Scientist: The target is a bAvd-like domain-containing protein from the Patescibacteria group.

Target sequence: MISKEKEAYQYWQTLHQNFPKIARFGIGQKIEQSFLSVLELTFTASYLPPEQKVILLGKTISRLDILKFFTQLAWEDKLIPTAKYAELSQKLEEIGRMLGGWRKGLLQKKTPPR

Starting antibody Fv, numbered sequentially along each chain: VH: QVQLQESGPGLVKPSETLSLTCTVSGFSVSFAALHWVRQAPGKGLEWLGVIMGGGVTHYNTPFTSRLTISVDTSKNQFSLKLSSVTAADTAVYYCARMESAGLDHWGQGTLVTVSS VL: EIVLTQSPDFQSVTPKEKVTITCRASQSVRSYLHWYQQKPDQSPKLLIKHASTLVSGIPSRFSGSGSGTDFTLTINSLEAEDAATYYCQQSYSSELTFGQGTKLEIK

A model of the two together, with the target as the first chain:
Amino acid sequence: MISKEKEAYQYWQTLHQNFPKIARFGIGQKIEQSFLSVLELTFTASYLPPEQKVILLGKTISRLDILKFFTQLAWEDKLIPTAKYAELSQKLEEIGRMLGGWRKGLLQKKTPPR
Amino acid sequence: QVQLQESGPGLVKPSETLSLTCTVSGFSVSFAALHWVRQAPGKGLEWLGVIMGGGVTHYNTPFTSRLTISVDTSKNQFSLKLSSVTAADTAVYYCARMESAGLDHWGQGTLVTVSS
Amino acid sequence: EIVLTQSPDFQSVTPKEKVTITCRASQSVRSYLHWYQQKPDQSPKLLIKHASTLVSGIPSRFSGSGSGTDFTLTINSLEAEDAATYYCQQSYSSELTFGQGTKLEIK
């Protein structure tokens, strides 16, 4: 699970370094912080009991939605070319599906999914 | 074996809504960037819009008031609705997929004629 | 809106000759420029992606070059089957645009 988040983060870094300086420290910084938050929350959730996992995964999914919103804004402002945003959005949707599936599995069986 | 196939009525009356569906196989509409492109008879290609993974859309400026692109994940389909059509909307309509570059897979196209 | 202007609009060409088609963008698209071939009554087919990368399965006689605003599609030894209309297309902006097309015919 976290490996897909790391892959998406590494892809984002290749885009971020091409931002103009003002945007790099503006919306680029916000996207960076949101990516790291998703990674941190996912990592932390892996070590929690099931009930606490469910709560933290809910926070992780919400943070992912905020990340998607800011990446959309960057694309609309021409900071991310359309072909690159197509790839980034695909990676973020895959992460969302995996986080949602993990949380759903815990709610149904009270056992962590693998 | 990525495949896309357009479907819908071939004839639409002026002022009504043109409605088309693209059925895809070999990939999920949830994760793809999916485009509509049209070509009036004897004319060039005109990009209409895109729906990205997650449902984010962007439309070509002349169409923003008339165009809606949406997905149906349960049927693995995405659709086009173009309202208030005129004879100028007569064209072959293509659905196409964008992966990391360009429009790499296209449907066969479907002719839609706007006529009284 | 980024306007793509192709040249020429039409060209009649002898087999085995070299063909060059140009695409000029109204502003820089960096390398986010792609080339398509469309034969009569067929869907467009992607030939070249990212200015110069040949798509798998496309004959090596096709090549692309350029960056920024000036791009070129080259067919090094024209075959009869290459008679078609060719389009450039940019994916740099959120509104994708196509060039007006270049029709190639065989003499």

Colleague: Every structure and effect on binding here is a computer prediction, not a measurement.

Scientist: The first mutant has arginine in place of light-chain Leu96, a CDR-L3 residue resting against the target's Thr82. Does it retain less affinity than the starting design?

Colleague: Yes, it is predicted to retain far less. It has no reliable modelled position on the target. A long, charged side chain probably fits poorly where leucine makes a compact, nonpolar contact.

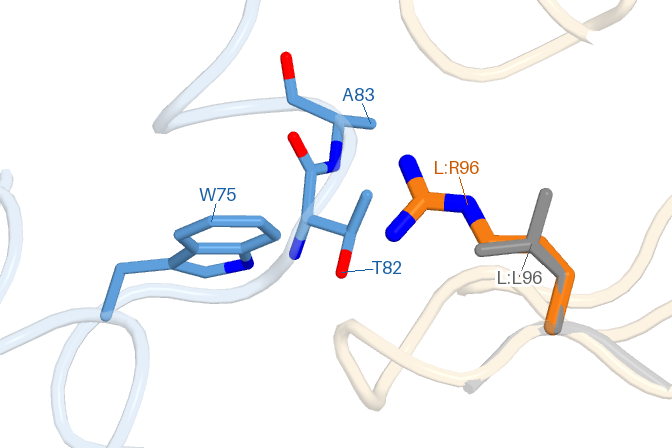
Arginine (orange) in place of light-chain Leu96 (gray), overlaid on the earlier design's pose, with target Trp75, Thr82 and Ala83 (blue). These views use one predicted model apiece and draw its polar contacts as dashes; the text counts only contacts that most of the models share.

Scientist: Light-chain Tyr32, in CDR-L1, lies against target Pro81 and Lys84. How does predicted affinity change with isoleucine in its place?

Colleague: It falls. The complex is too uncertain to show new contacts, but branched isoleucine may lack the reach and flat face that the ring offers those residues.

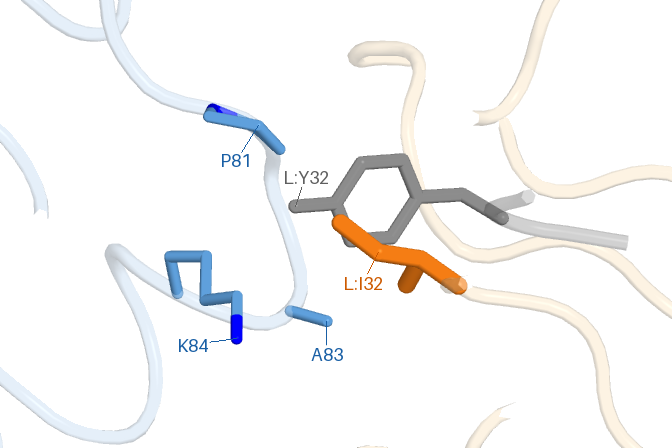
Isoleucine in place of light-chain Tyr32, with target Pro81, Ala83 and Lys84.

Scientist: Light-chain Ser91, in CDR-L3, forms a backbone-to-backbone hydrogen bond with target Thr82. Does methionine in its place disrupt association?

Colleague: No, predicted association is about the same. The bond persists, plausibly because it needs no side-chain atoms. The starting design remains the running best.

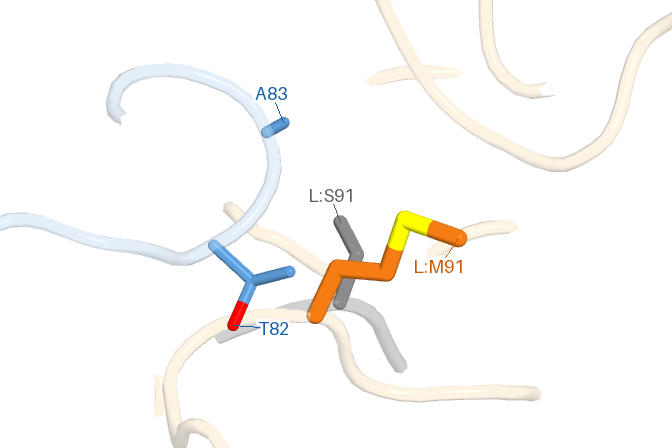
Methionine in place of light-chain Ser91, with target Thr82 and Ala83.

Scientist: Heavy-chain His58, in CDR-H2, leans on target Trp75. Does a mutant with arginine there retain less affinity than the running best?

Colleague: No, it is predicted to hold more, and the replacement is carried forward. Arginine meets the same tryptophan, and its flat, positively charged tip may suit the electron-rich ring better than histidine does.

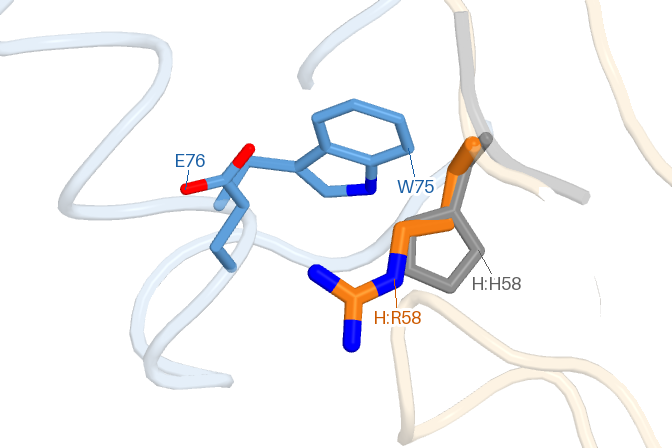
Arginine in place of heavy-chain His58, with target Trp75 and Glu76.

Scientist: Light-chain Ser94, in CDR-L3, also contacts target Trp75. Describe the change in predicted affinity with isoleucine in its place.

Colleague: It falls sharply, and no dependable arrangement of the complex emerges. The space beside the tryptophan likely accommodates little serine but not a bulkier, branched residue.

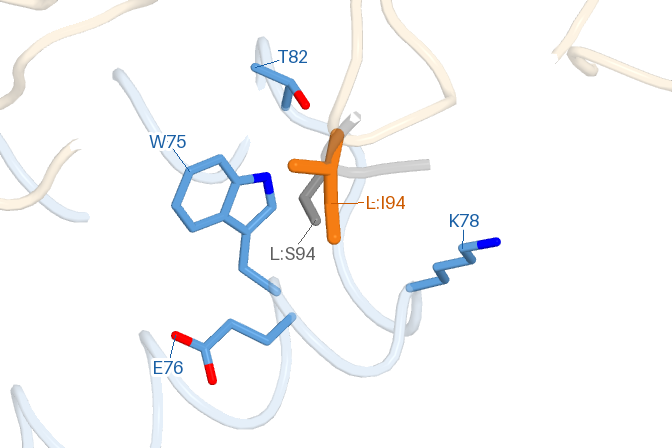
Isoleucine in place of light-chain Ser94, with target Trp75, Glu76, Lys78 and Thr82.

Scientist: Heavy-chain Met52, in CDR-H2, nestles against target Trp75, Tyr85 and Ala86. Does aspartate in its place disrupt association?

Colleague: Yes, predicted association is severely disrupted, leaving the antibody's placement uncertain. Flexible methionine suits this largely nonpolar helical patch, whereas aspartate would presumably cover less of it and bury a charge.

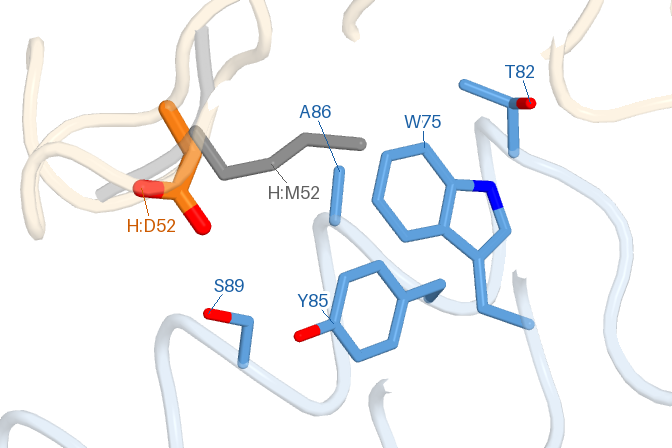
Aspartate in place of heavy-chain Met52, overlaid on the earlier design's pose, with target Trp75, Thr82, Tyr85, Ala86 and Ser89.

Scientist: Heavy-chain Gly54, in CDR-H2, just grazes target Glu93. With glutamate in its place, does the antibody retain less affinity?

Colleague: Yes, far less is predicted, with no trustworthy geometry to inspect. Repulsion from target Glu93 could contribute, or the loop may simply need glycine's small size and backbone freedom.

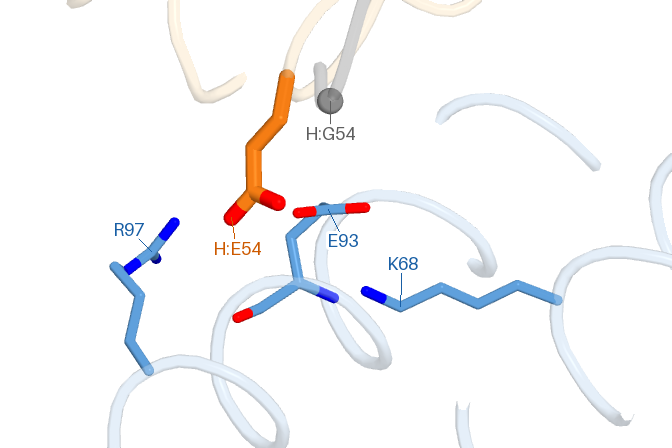
Glutamate in place of heavy-chain Gly54, overlaid on the earlier design's pose, with target Lys68, Glu93 and Arg97.

Scientist: In the running best, light-chain Ser91 only brushes target Pro81 and Thr82. What happens to predicted affinity with aspartate in its place?

Colleague: It rises greatly, and this mutant becomes the running best. The backbone-to-backbone hydrogen bond with target Thr82 returns. Aspartate may settle the loop in a favorable shape, but the starting serine and the methionine make that bond too, so the contacts don't fully explain the gain.

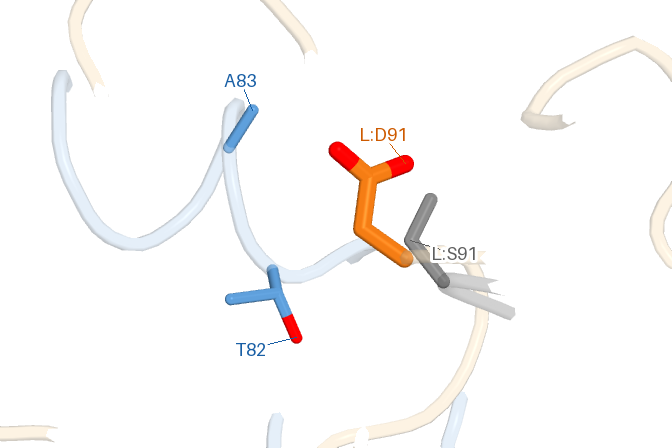
Aspartate in place of light-chain Ser91, with target Thr82 and Ala83.

Scientist: Heavy-chain Ser100, in CDR-H3, makes glancing contact with target Ala83. Does aspartate in its place disrupt association?

Colleague: Yes, modelled association weakens. Aspartate makes the same faint contact, so the structure offers no clear reason.

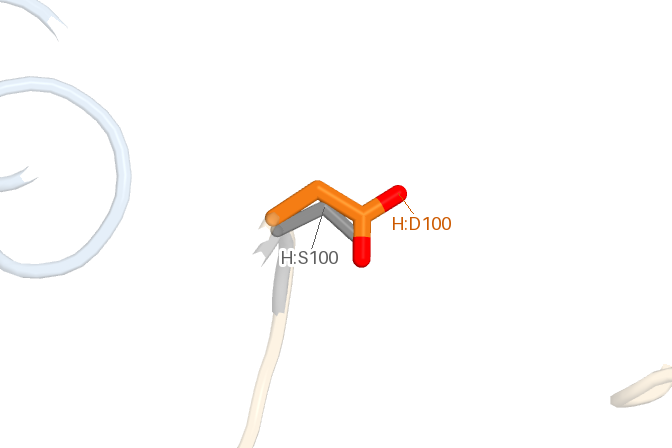
Aspartate in place of heavy-chain Ser100, with no target residue near enough to draw.

Scientist: Take alanine in place of light-chain Tyr32, whose ring still lies against target Pro81 and Lys84. Does that mutant retain less affinity?

Colleague: Yes, it is expected to retain less. Alanine has no consistent contact with the target, although elsewhere heavy-chain Phe31 picks up target Glu93. Since isoleucine also loses ground here, the broad ring seems to matter.

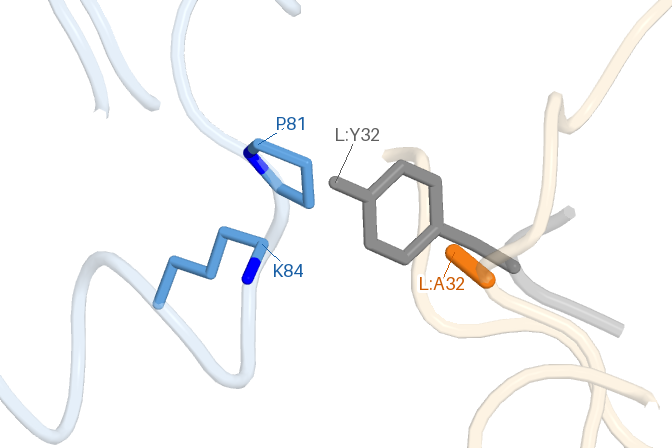
Alanine in place of light-chain Tyr32, with target Pro81 and Lys84.

Scientist: Describe the effect of tyrosine in place of light-chain Leu96, the leucine resting against target Thr82.

Colleague: Predicted affinity drops steeply, and the antibody cannot be placed with confidence. Tyrosine and arginine differ chemically but are both larger than leucine, which suggests that room is limited.

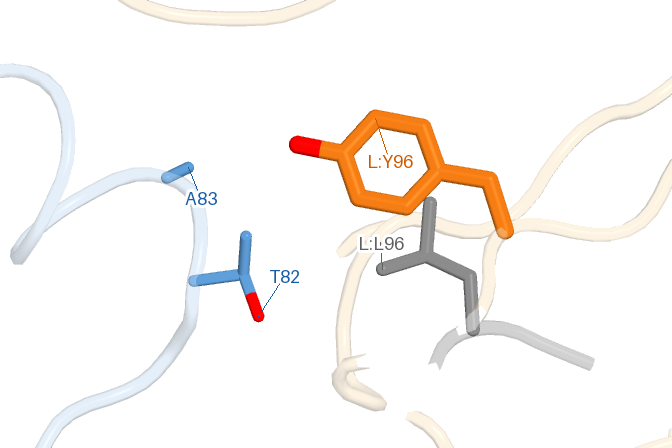
Tyrosine in place of light-chain Leu96, with target Thr82 and Ala83.

Scientist: Does lysine in place of heavy-chain Gly54, the glycine grazing target Glu93, disrupt association?

Colleague: Yes, computed association is badly disrupted. Despite its opposite charge, lysine only skims that glutamate. With both charges faring poorly, the likelier explanation is that the loop needs glycine's flexibility or lack of bulk.

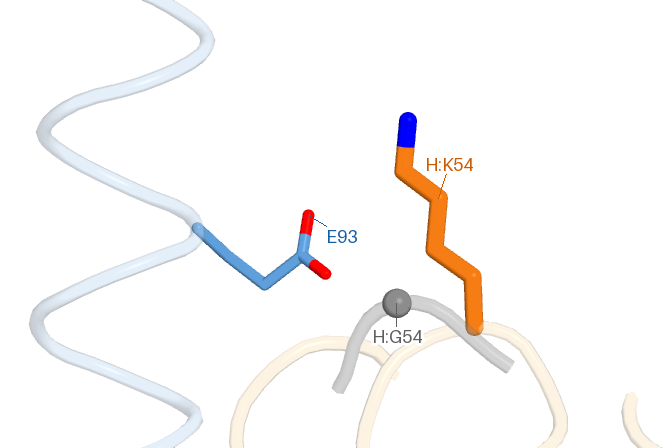
Lysine in place of heavy-chain Gly54, with target Glu93.

Scientist: Heavy-chain Phe31, in CDR-H1, sits against target Gln90 and Arg97 in the running best. Does a mutant with tyrosine there retain less affinity?

Colleague: No, it is predicted to retain about the same, so phenylalanine stays. Tyrosine keeps both contacts and adds a hydrogen bond to target Arg97, which may merely replace bonds otherwise made with water.

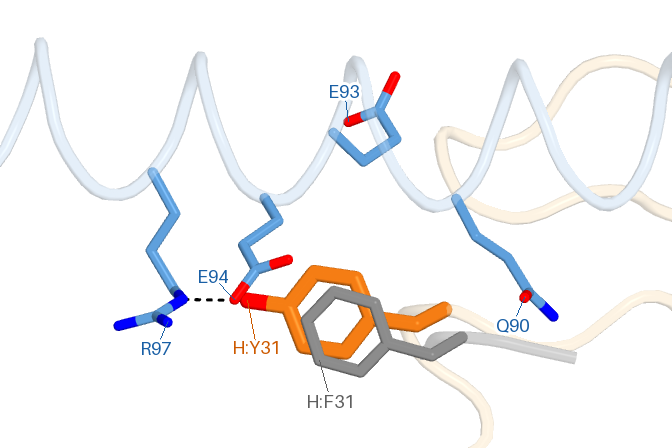
Tyrosine in place of heavy-chain Phe31, with target Gln90, Glu93, Glu94 and Arg97.

Scientist: Light-chain Asp91 shares its backbone hydrogen bond with target Thr82. How does predicted affinity respond to histidine in its place?

Colleague: It falls a long way, and the new contacts are uncertain. Losing the negative charge may be responsible, or the rigid ring may fit awkwardly. Size alone seems unlikely, because methionine does about as well as serine here.

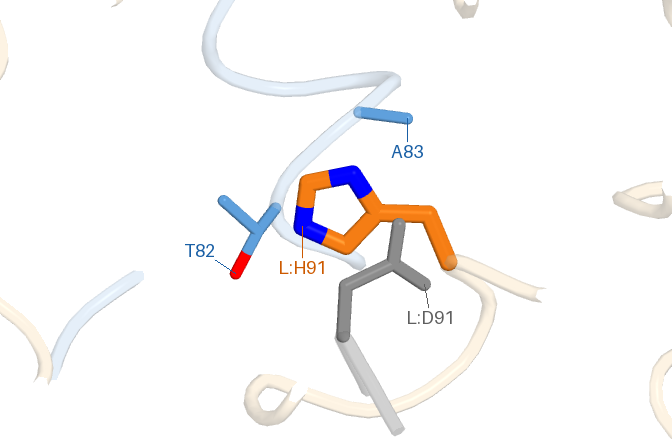
Histidine in place of light-chain Asp91, with target Thr82 and Ala83.

Scientist: Consider glutamine in place of light-chain Leu96, again at the contact with target Thr82. Does it disrupt association?

Colleague: Yes, predicted association is weaker. Glutamine hardly reaches the threonine, although light-chain Asp91 gains a hydrogen bond to it involving the backbone. Glutamine is closer to leucine in size than arginine or tyrosine is, so leucine's shape and nonpolar character probably count as well.

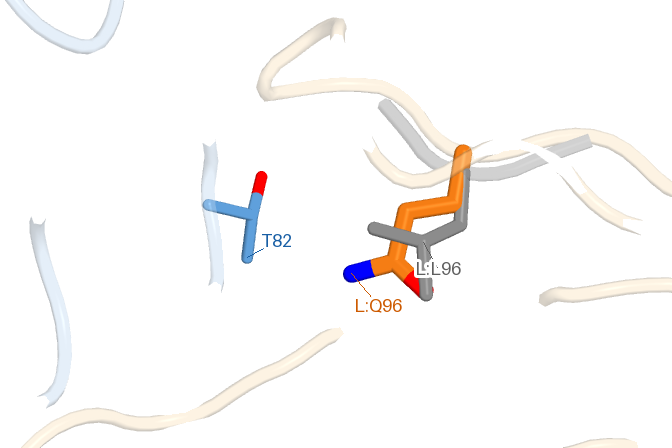
Glutamine in place of light-chain Leu96, with target Thr82.

Scientist: Heavy-chain Met98, in CDR-H3, presses against target Thr82 and Ala83. Does the antibody retain less affinity with leucine in its place?

Colleague: Yes, it is computed to retain less. Leucine touches the same residues, so the contacts don't explain the loss. Unbranched methionine may mold to the surface more closely.

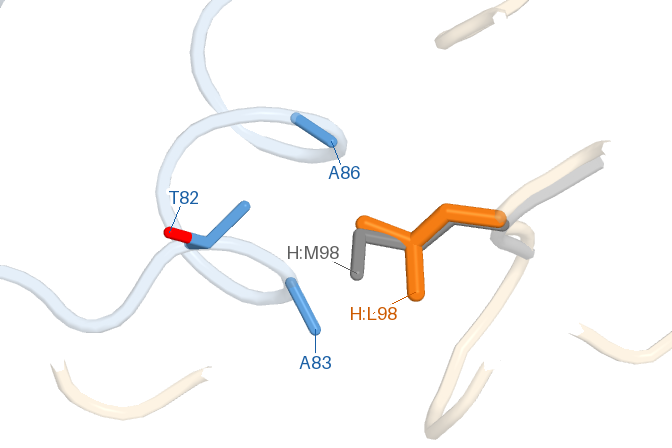
Leucine in place of heavy-chain Met98, with target Thr82, Ala83 and Ala86.

Scientist: Heavy-chain Gly53, in CDR-H2, has only marginal contact with target Ser89 and Glu93. Describe the change in predicted affinity with proline in its place.

Colleague: It rises, and the replacement is kept. Proline settles against target Ser89 and Gln90. Its ring probably adds contact surface along the helix, and it may also stiffen the loop in a suitable shape.

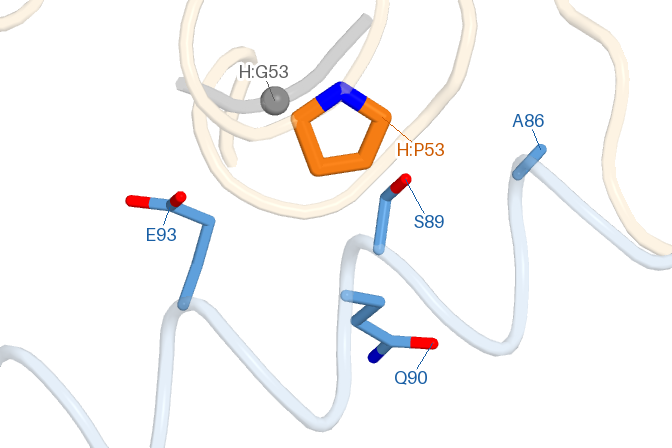
Proline in place of heavy-chain Gly53, with target Ala86, Ser89, Gln90 and Glu93.

Scientist: Which design is best overall?

Colleague: The one combining arginine in place of heavy-chain His58, aspartate in place of light-chain Ser91 and proline in place of heavy-chain Gly53. Its predicted binding is far better than the starting design's, and its interface is modelled with confidence.

Its sequence is: VH: QVQLQESGPGLVKPSETLSLTCTVSGFSVSFAALHWVRQAPGKGLEWLGVIMPGGVTRYNTPFTSRLTISVDTSKNQFSLKLSSVTAADTAVYYCARMESAGLDHWGQGTLVTVSS VL: EIVLTQSPDFQSVTPKEKVTITCRASQSVRSYLHWYQQKPDQSPKLLIKHASTLVSGIPSRFSGSGSGTDFTLTINSLEAEDAATYYCQQDYSSELTFGQGTKLEIK

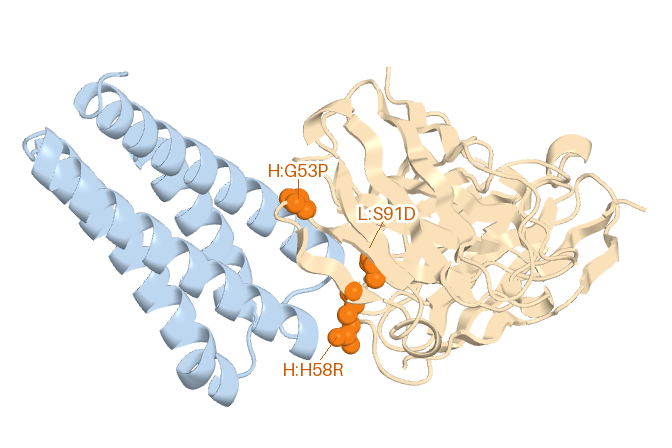
The whole final complex, with the target pale blue, the antibody pale orange and the side chains that differ from the start as orange spheres.

Scientist: So what does this target want from a binder?

Colleague: The predictions favor a close fit around target Trp75 and Thr82. At the tryptophan, they favor nonpolar heavy-chain Met52, which also reaches target Tyr85 and Ala86, along with positively charged heavy-chain Arg58 and small light-chain Ser94. At the threonine, they favor aspartate at light-chain position 91, nonpolar light-chain Leu96 and flexible heavy-chain Met98, with backbone hydrogen bonds involving light-chain Asp91 and Ser93.

Around that core, they prefer the ring of light-chain Tyr32 over target Pro81 and Lys84, and heavy-chain Pro53 against target Ser89 and Gln90, with glycine kept next to it. Either phenylalanine or tyrosine serves at heavy-chain position 31.

On the heavy chain, the predictions argue against aspartate at positions 52 and 100, either charge at 54, and leucine at 98. On the light chain, they argue against losing the ring at 32, histidine at 91, branched bulk at 94, and larger or more polar residues at 96.